# Nanobody substitutions at the interface with MLP-like protein 329

The target is MLP-like protein 329 from Brassicales.

Target sequence: MATSGTYVTEVPLKGSADKHYKRWRDENHLFPDAIGHHIQGVTVHDGEWDSHEAIKIWNYTCDGKPEVFKERKEIDDENMVITFRGLEGHVMEQLKVYDLIYQFSQKSPDDIVCKITMIWEKRTDDSPEPSNYMKFLKSVVADMDEHVLKA

Starting nanobody, numbered sequentially along the chain: QVQLVESGGGLVQAGGSLRLSCAASGNSSRIVYGGWYRQTPGSQRELVATIFPPEYSPAGNTNYVDSVKGRFTISGDNAKNTVYLQMSSLKPEDTAVYYCNLYLSPSGSDRFYNYWGQGTQVTVSS

Predicted starting complex, target first:
Amino acid sequence: MATSGTYVTEVPLKGSADKHYKRWRDENHLFPDAIGHHIQGVTVHDGEWDSHEAIKIWNYTCDGKPEVFKERKEIDDENMVITFRGLEGHVMEQLKVYDLIYQFSQKSPDDIVCKITMIWEKRTDDSPEPSNYMKFLKSVVADMDEHVLKA
Amino acid sequence: QVQLVESGGGLVQAGGSLRLSCAASGNSSRIVYGGWYRQTPGSQRELVATIFPPEYSPAGNTNYVDSVKGRFTISGDNAKNTVYLQMSSLKPEDTAVYYCNLYLSPSGSDRFYNYWGQGTQVTVSS
Repeated sequence: MATSGTYVTEVPLKGSADKHYKRWRDENHLFPDAIGHHIQGVTVHDGEWDSHEAIKIWNYTCDGKPEVFKERKEIDDENMVITFRGLEGHVMEQLKVYDLIYQFSQKSPDDIVCKITMIWEKRTDDSPEPSNYMKFLKSVVADMDEHVLKA
Repeated sequence: QVQLVESGGGLVQAGGSLRLSCAASGNSSRIVYGGWYRQTPGSQRELVATIFPPEYSPAGNTNYVDSVKGRFTISGDNAKNTVYLQMSSLKPEDTAVYYCNLYLSPSGSDRFYNYWGQGTQVTVSS
């Protein structure tokens, strides 16, 4: 039974990698209106919406369970990568490491891929593996697709 | 030091009502998340109801497990740092220890903290 690991998955999306990247980099305030059944709220706790190392609080519903999550954002514009470093929240009661890495790549003029990488480590041996959270993240990325303007 | 004070549990006949309260004592704080959970012996703790303050959750602020929808109501009072669970039309199946879970953001702090109450027994007789 693994006590730490890395999940990686790819979600095919449409349109422009730049526009998807901007949504995840700067525009998380649009998430509740766009995908309110997944994300009920996002609040900037420290910094600004577009700041490297901004701290944000997410109110979301995963598997029918409403939860709160606090993260610190890291921006890598060169590689089109946004990282949310887990700080506090329900998921952090089970995991001492929970980092979410989103990378957007243009594959053709109208097709992109978002690669989701989750780095995780359990707090205790009896904590469940976070596969339900990866499934949730895939749904969030996929459902946001239709709300991002195409180039 | 914040402490959660739960109250309002007890014995009630089926069809009756109880109101649970969960108050945060100590320094001035804001509720970021409030939840009520319940547990019977030998089972995992089950979510019952949650509340996000409206300023944190414009797309929706309360949620309920299906078995209590229409019978239980969660609400909050930020002035008193208190979350309530109004329970109506109680059934024997609602018998459990009820636990409050709050995440609080203290004034002057850039962190928030998770707190659990001690639990209060609710017993519904048939």

All structures and effects described here are computed predictions, and none has been measured in the laboratory.

## CDR2 beside target Gln40 and Pro66

Step 1 introduces A59V in CDR2, where the binder's Ala59 rests against target Pro32 and Gln40 and shares a backbone hydrogen bond with Gln40. The substitution is predicted to weaken binding. The variant cannot be placed reliably on the target, perhaps because a branched side chain crowds a spot where the two backbones meet.

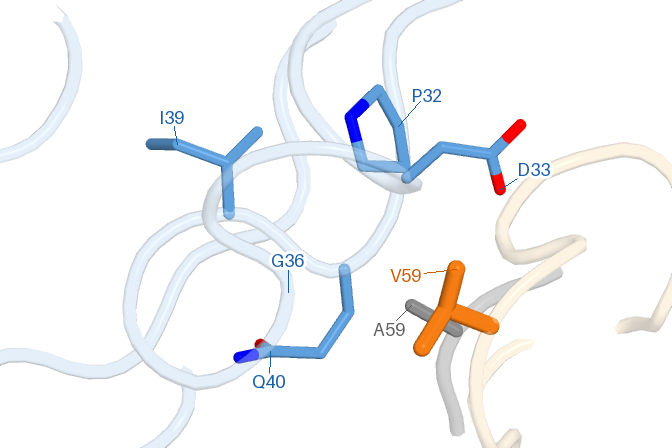
A59V near target Pro32 and Gln40, with the old side chain in gray, the new one in orange and target residues in blue. Only one of the repeated predictions is pictured each time, with dashes for its possible hydrogen bonds; only those that persist from model to model count as bonds in the text.

In step 2, F52L replaces a CDR2 ring that lies against target Gln40, Asn59, Pro66 and Glu67. This variant is expected to be a weaker binder. Its position on the target is uncertain, but leucine may lack the flat surface needed to span these residues.

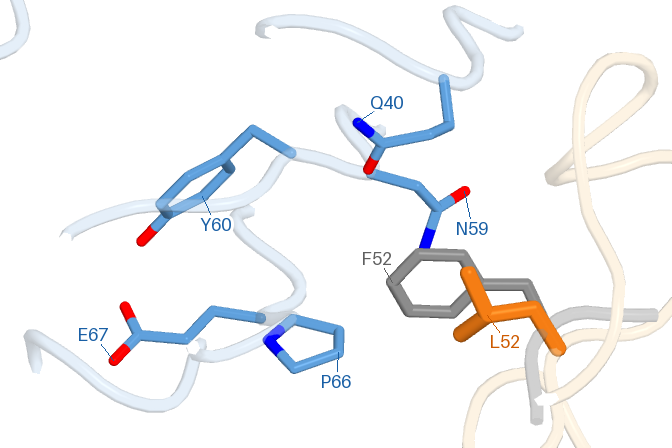
F52L beside target Gln40, Asn59, Pro66 and Glu67.

Step 3 makes A59L at the binder alanine that touches target Pro32 and Gln40. Binding is predicted to weaken, and no dependable complex emerges. Leucine branches farther from the backbone than valine does, so added bulk is the likelier problem in both cases.

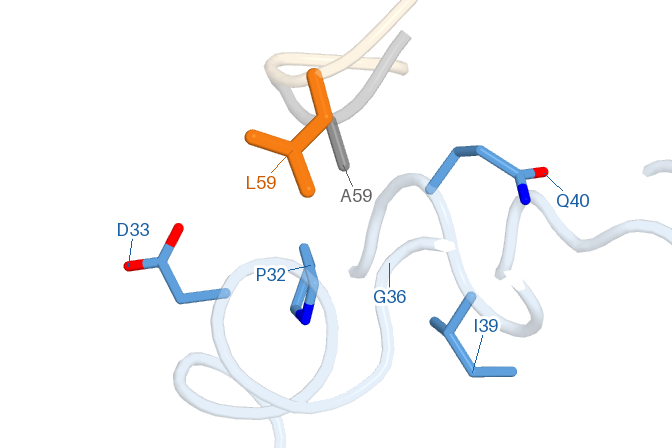
A59L among target Pro32, Gly36, Ile39 and Gln40.

Step 4 tests F52M, exchanging the binder's ring over target Gln40, Asn59, Pro66 and Glu67 for a flexible chain. The expected result is a weaker binder. With no trustworthy arrangement to inspect, one can only infer that a pliable hydrophobic group does not replace a rigid ring here.

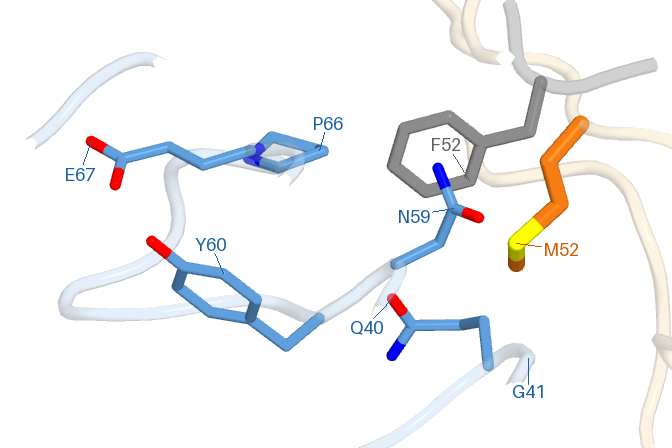
F52M with target Gln40, Asn59, Pro66 and Glu67.

## CDR3 beside target Glu88

Step 5 places R111W in CDR3, where the binder's Arg111 forms a salt bridge with target Glu88. The change is predicted to weaken binding and leaves the binding mode unresolved. Tryptophan cannot pair with the glutamate's charge, and its bulk may also fit poorly.

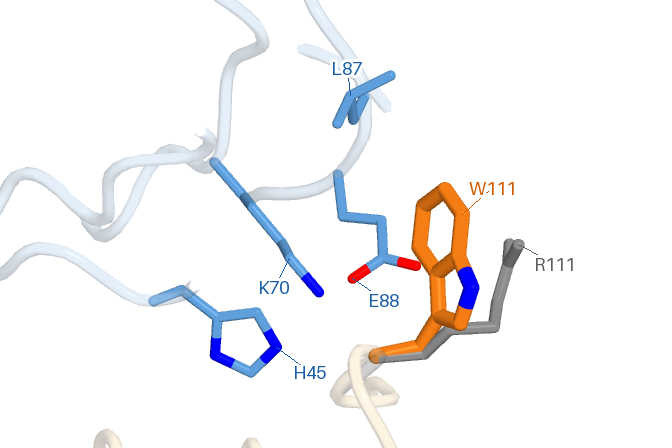
R111W near target Lys70 and Glu88, with the variant overlaid on the earlier design's pose.

In step 6, F112Y adds a hydroxyl to the binder's Phe112, which contacts target Ile57, Val68, Lys70 and Glu88 and hydrogen-bonds to Glu88 through its backbone. A weaker binder is expected. The complex is poorly defined, and the site may have neither room nor a partner for the extra polar group.

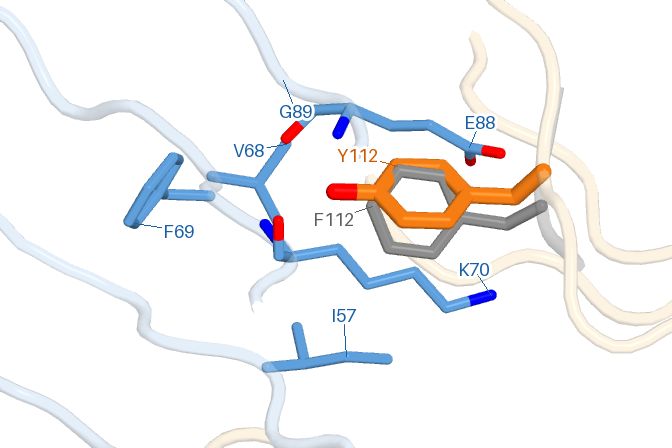
F112Y among target Ile57, Val68, Lys70 and Glu88.

## Ring positions across the three CDRs

Step 7 applies F52I to the binder phenylalanine that covers target Gln40, Asn59, Pro66 and Glu67. It is predicted to weaken binding, with no reliable placement, so the starting sequence remains the working design. Similar outcomes for isoleucine, leucine and methionine suggest that hydrophobicity alone is insufficient here.

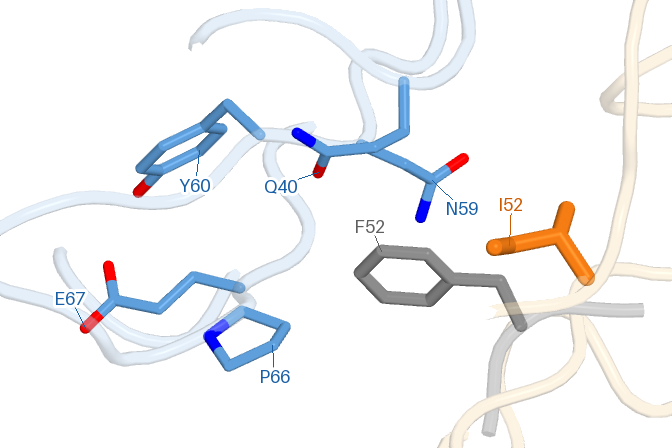
F52I beside target Gln40, Asn59, Pro66 and Glu67.

Step 8 makes F112L, replacing the CDR3 ring set among target Ile57, Val68, Lys70 and Glu88. This substitution is predicted to strengthen binding greatly and enters the working design. Leucine gives up the Ile57 contact but keeps the others, including the backbone hydrogen bond to Glu88. The backbone of binder Val32 also gains a hydrogen bond to target Asn59. Together with the tyrosine result, this suggests that a compact nonpolar side chain lets the loop settle more easily.

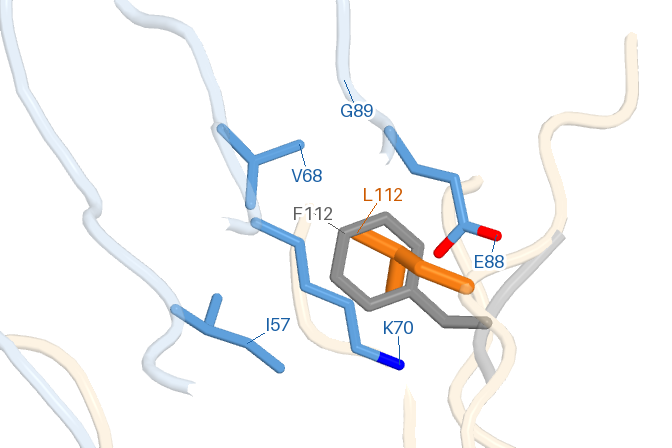
F112L with target Ile57, Val68, Lys70 and Glu88.

In step 9, Y33S shortens the CDR1 tyrosine that leans on target Val68 and His90. The variant is expected to be a much weaker binder than the working design. No convincing complex is obtained, plausibly because serine is too small to cover either residue.

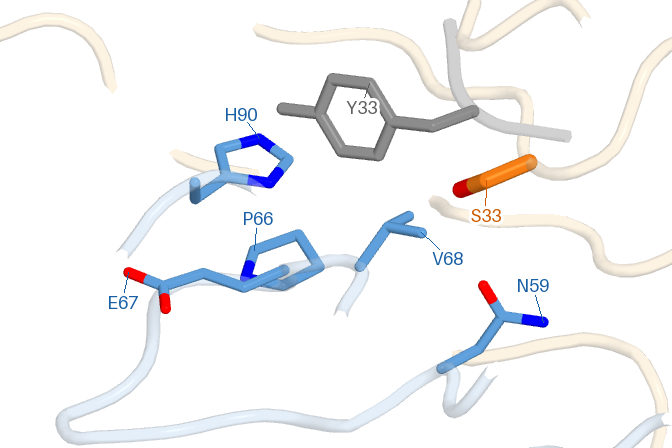
Y33S near target Val68 and His90.

Step 10 puts an amide, through F52N, in place of the binder's ring against target Gln40, Asn59, Pro66 and Glu67. Binding is predicted to weaken sharply, and the nanobody's orientation is uncertain. Although several neighbors are polar, the position appears to need a broad packing surface more than a hydrogen-bonding group.

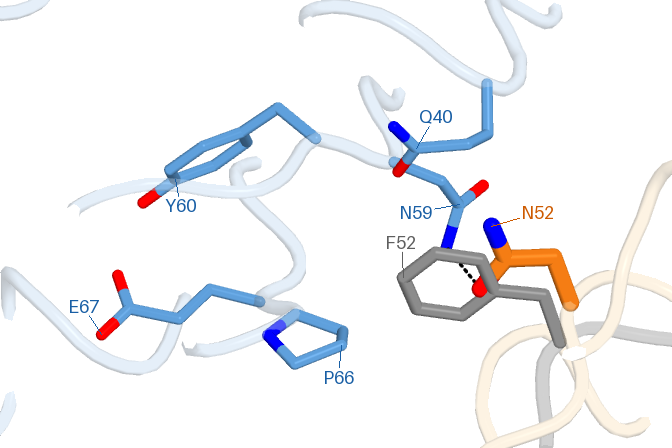
F52N facing target Gln40, Asn59, Pro66 and Glu67.

Step 11 introduces Y103P in CDR3. The binder's Tyr103 lies on target Val68, Gly89 and His90, with hydrogen bonds to the His90 backbone and to Glu93. A far weaker binder is expected, and the variant has no well-defined placement. Proline removes both ring and hydroxyl and restricts the backbone, any of which could contribute.

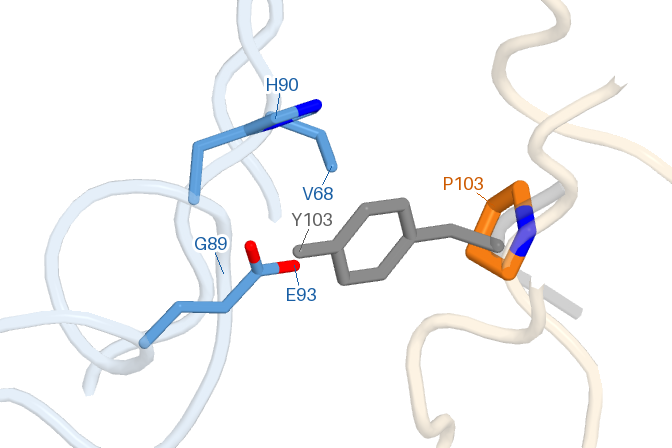
Y103P near target Val68, Gly89, His90 and Glu93, with the variant superimposed on the earlier design's pose.

Step 12 tests Y56L in CDR2, where the binder's Tyr56 touches only target Thr43. Predicted binding is essentially unchanged, and the working design keeps tyrosine. Leucine makes the same contact, which suggests that the ring is dispensable.

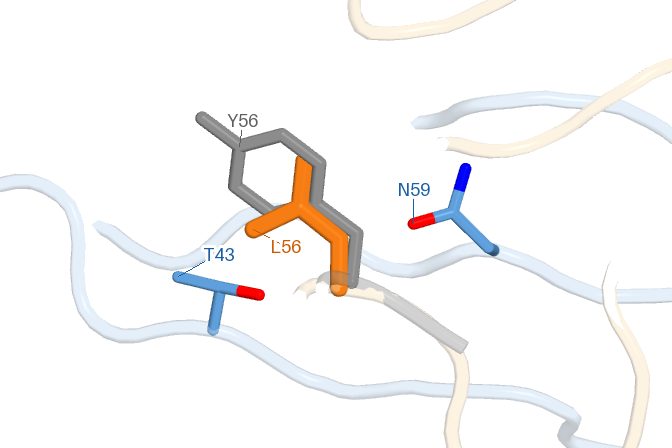
Y56L beside target Thr43 and Asn59.

In step 13, Y33Q replaces the binder tyrosine resting on target Val68 and His90. The substitution is predicted to weaken binding substantially. Glutamine still touches Val68 and forms hydrogen bonds to His90 and the Pro66 backbone, but binder Leu112 loses its backbone hydrogen bond to target Glu88. As with serine, the missing ring is a likely cause, and the new polar contacts do not seem to compensate.

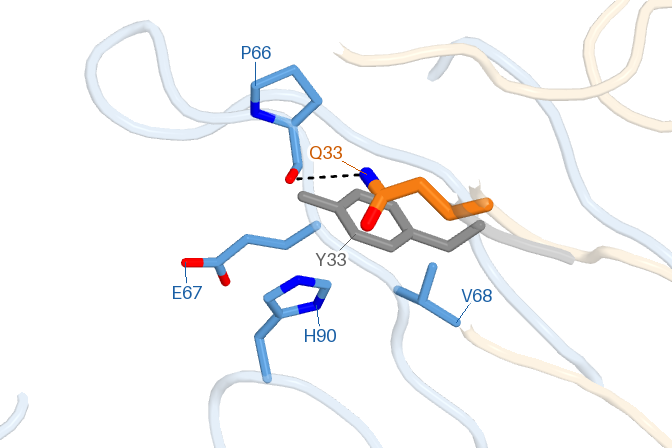
Y33Q with target Pro66, Val68 and His90.

## CDR2 beside target Pro32, Thr43 and Asn59

Step 14 makes P58F at the binder proline that sits against Pro32 in a target helix. The variant is expected to be a much weaker binder, and its docking is unresolved. Phenylalanine may be too large for this contact, or the loop may rely on proline for its shape.

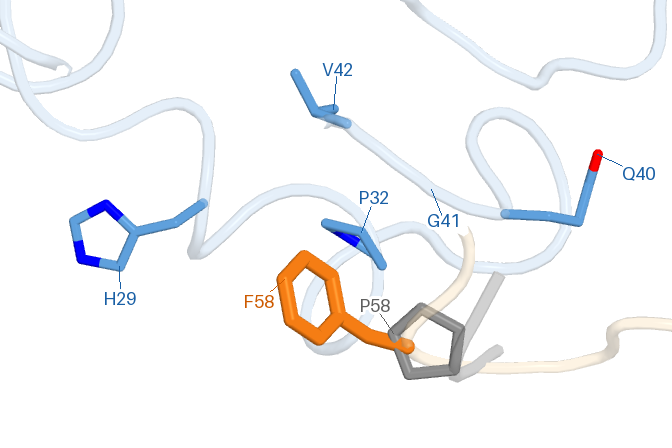
P58F near target His29, Pro32 and Gln40.

Step 15 introduces a negative charge, through Y56D, at the binder tyrosine touching target Thr43. It is predicted to strengthen binding markedly and joins F112L in the working design. Asp56 keeps the Thr43 contact, and both its backbone and binder Ser57 gain hydrogen bonds to target Asn59. Meanwhile, binder Val32 loses its bond to that asparagine and binder Phe52 no longer touches target Gln40. Since leucine made little difference, removing the ring is probably not the whole explanation. The short, polar aspartate may favor a loop shape that presents these groups to Asn59.

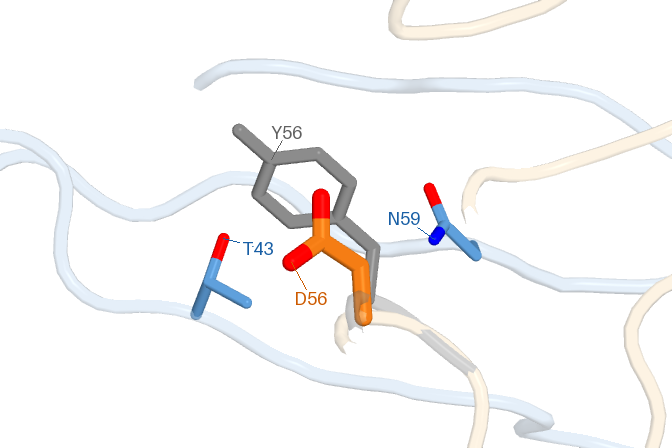
Y56D with target Thr43 and Asn59.

In step 16, F52D places aspartate at the binder's Phe52, which now contacts target Asn59, Pro66 and Glu67. Binding is predicted to weaken greatly, and no credible complex results. The ring is lost, as in every other substitution here, and the carboxylate may additionally repel Glu67.

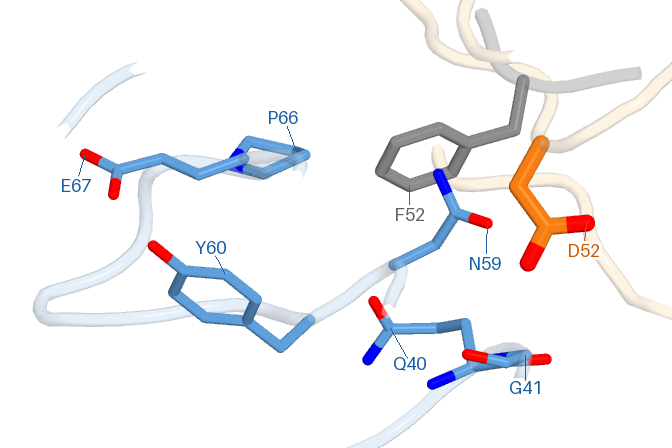
F52D beside target Asn59, Pro66 and Glu67.

## CDR1 and CDR3 beside target His90 and Glu93

Step 17 makes Y33F, removing the hydroxyl from the binder's ring over target Val68 and His90. The variant is expected to be a stronger binder and becomes the working design. Phe33 retains both contacts and adds target Pro66. In the binder's framework, Leu47 also reaches Pro66 and Trp116 gains a hydrogen bond to target Glu93, while binder Arg111 and Asn114 lose some packing against Glu88 and Glu93, respectively. Taken with serine and glutamine, the result suggests that this patch favors a ring without a polar group.

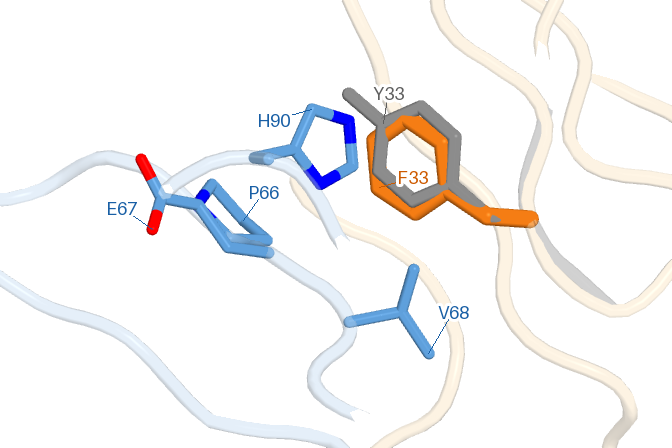
Y33F against target Pro66, Val68 and His90.

Step 18 tests N114K in CDR3, where the binder's Asn114 hydrogen-bonds to target Glu93. The substitution is predicted to weaken binding severely and is not kept. Despite its complementary charge, lysine makes only marginal contact with the glutamate. Its longer chain probably cannot reproduce the geometry of the asparagine's hydrogen bond.

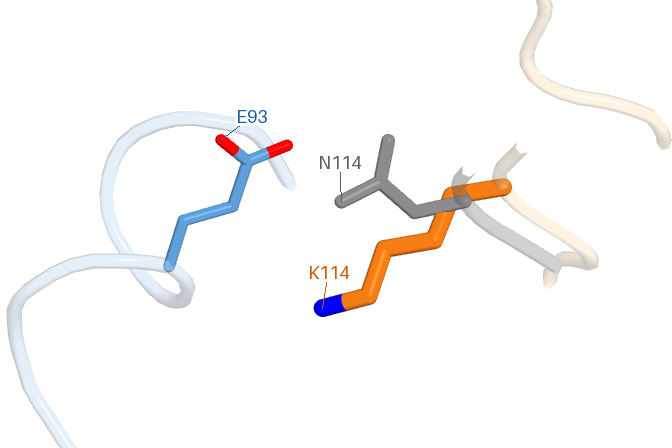
N114K near target Glu93.

## The resulting complex

The best design combines F112L, Y56D and Y33F. It is expected to be a much stronger binder than the starting nanobody, and its interface is modelled with confidence.

Final sequence: QVQLVESGGGLVQAGGSLRLSCAASGNSSRIVFGGWYRQTPGSQRELVATIFPPEDSPAGNTNYVDSVKGRFTISGDNAKNTVYLQMSSLKPEDTAVYYCNLYLSPSGSDRLYNYWGQGTQVTVSS

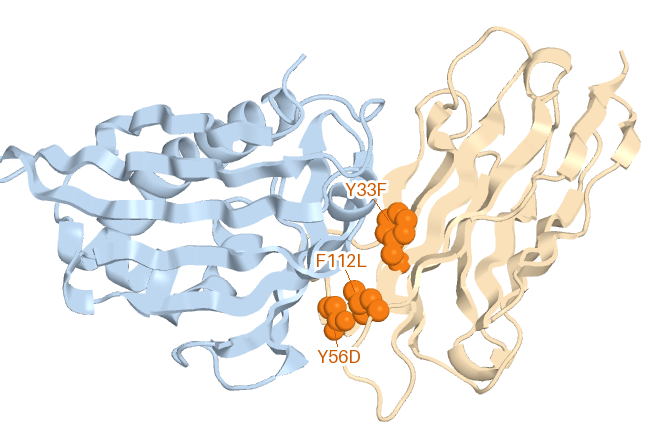
The whole final complex, with the target in pale blue, the binder in pale orange and the side chains that differ from the start as orange spheres.

## What the target favors in a binder

The predictions favor rings over the target surface formed by Pro66, Val68 and His90. Phenylalanine is the best residue tested at binder positions 33 and 52, and Tyr103 adds packing along with hydrogen bonds to target Glu93 and the Gly89 and His90 backbone. Binder position 112 instead favors the more compact leucine, which in the final complex touches target Ile57, Lys70 and Glu88.

In CDR2, the predictions favor Pro58 and a small Ala59 against target Pro32, preserving the backbone hydrogen bond to Gln40. Aspartate is preferred at binder position 56, next to the hydrogen bond between Ser57 and target Asn59. In CDR3, they favor keeping Arg111 paired with target Glu88 and Asn114 paired with target Glu93.

The changes to avoid, on these predictions, are added bulk at binder positions 58 and 59, nonaromatic residues at 33 and 52, proline at 103, tryptophan at 111, tyrosine at 112 and lysine at 114. Extra hydrogen bonds or a matching charge do not by themselves improve predicted binding, and side-chain shape appears to matter at least as much.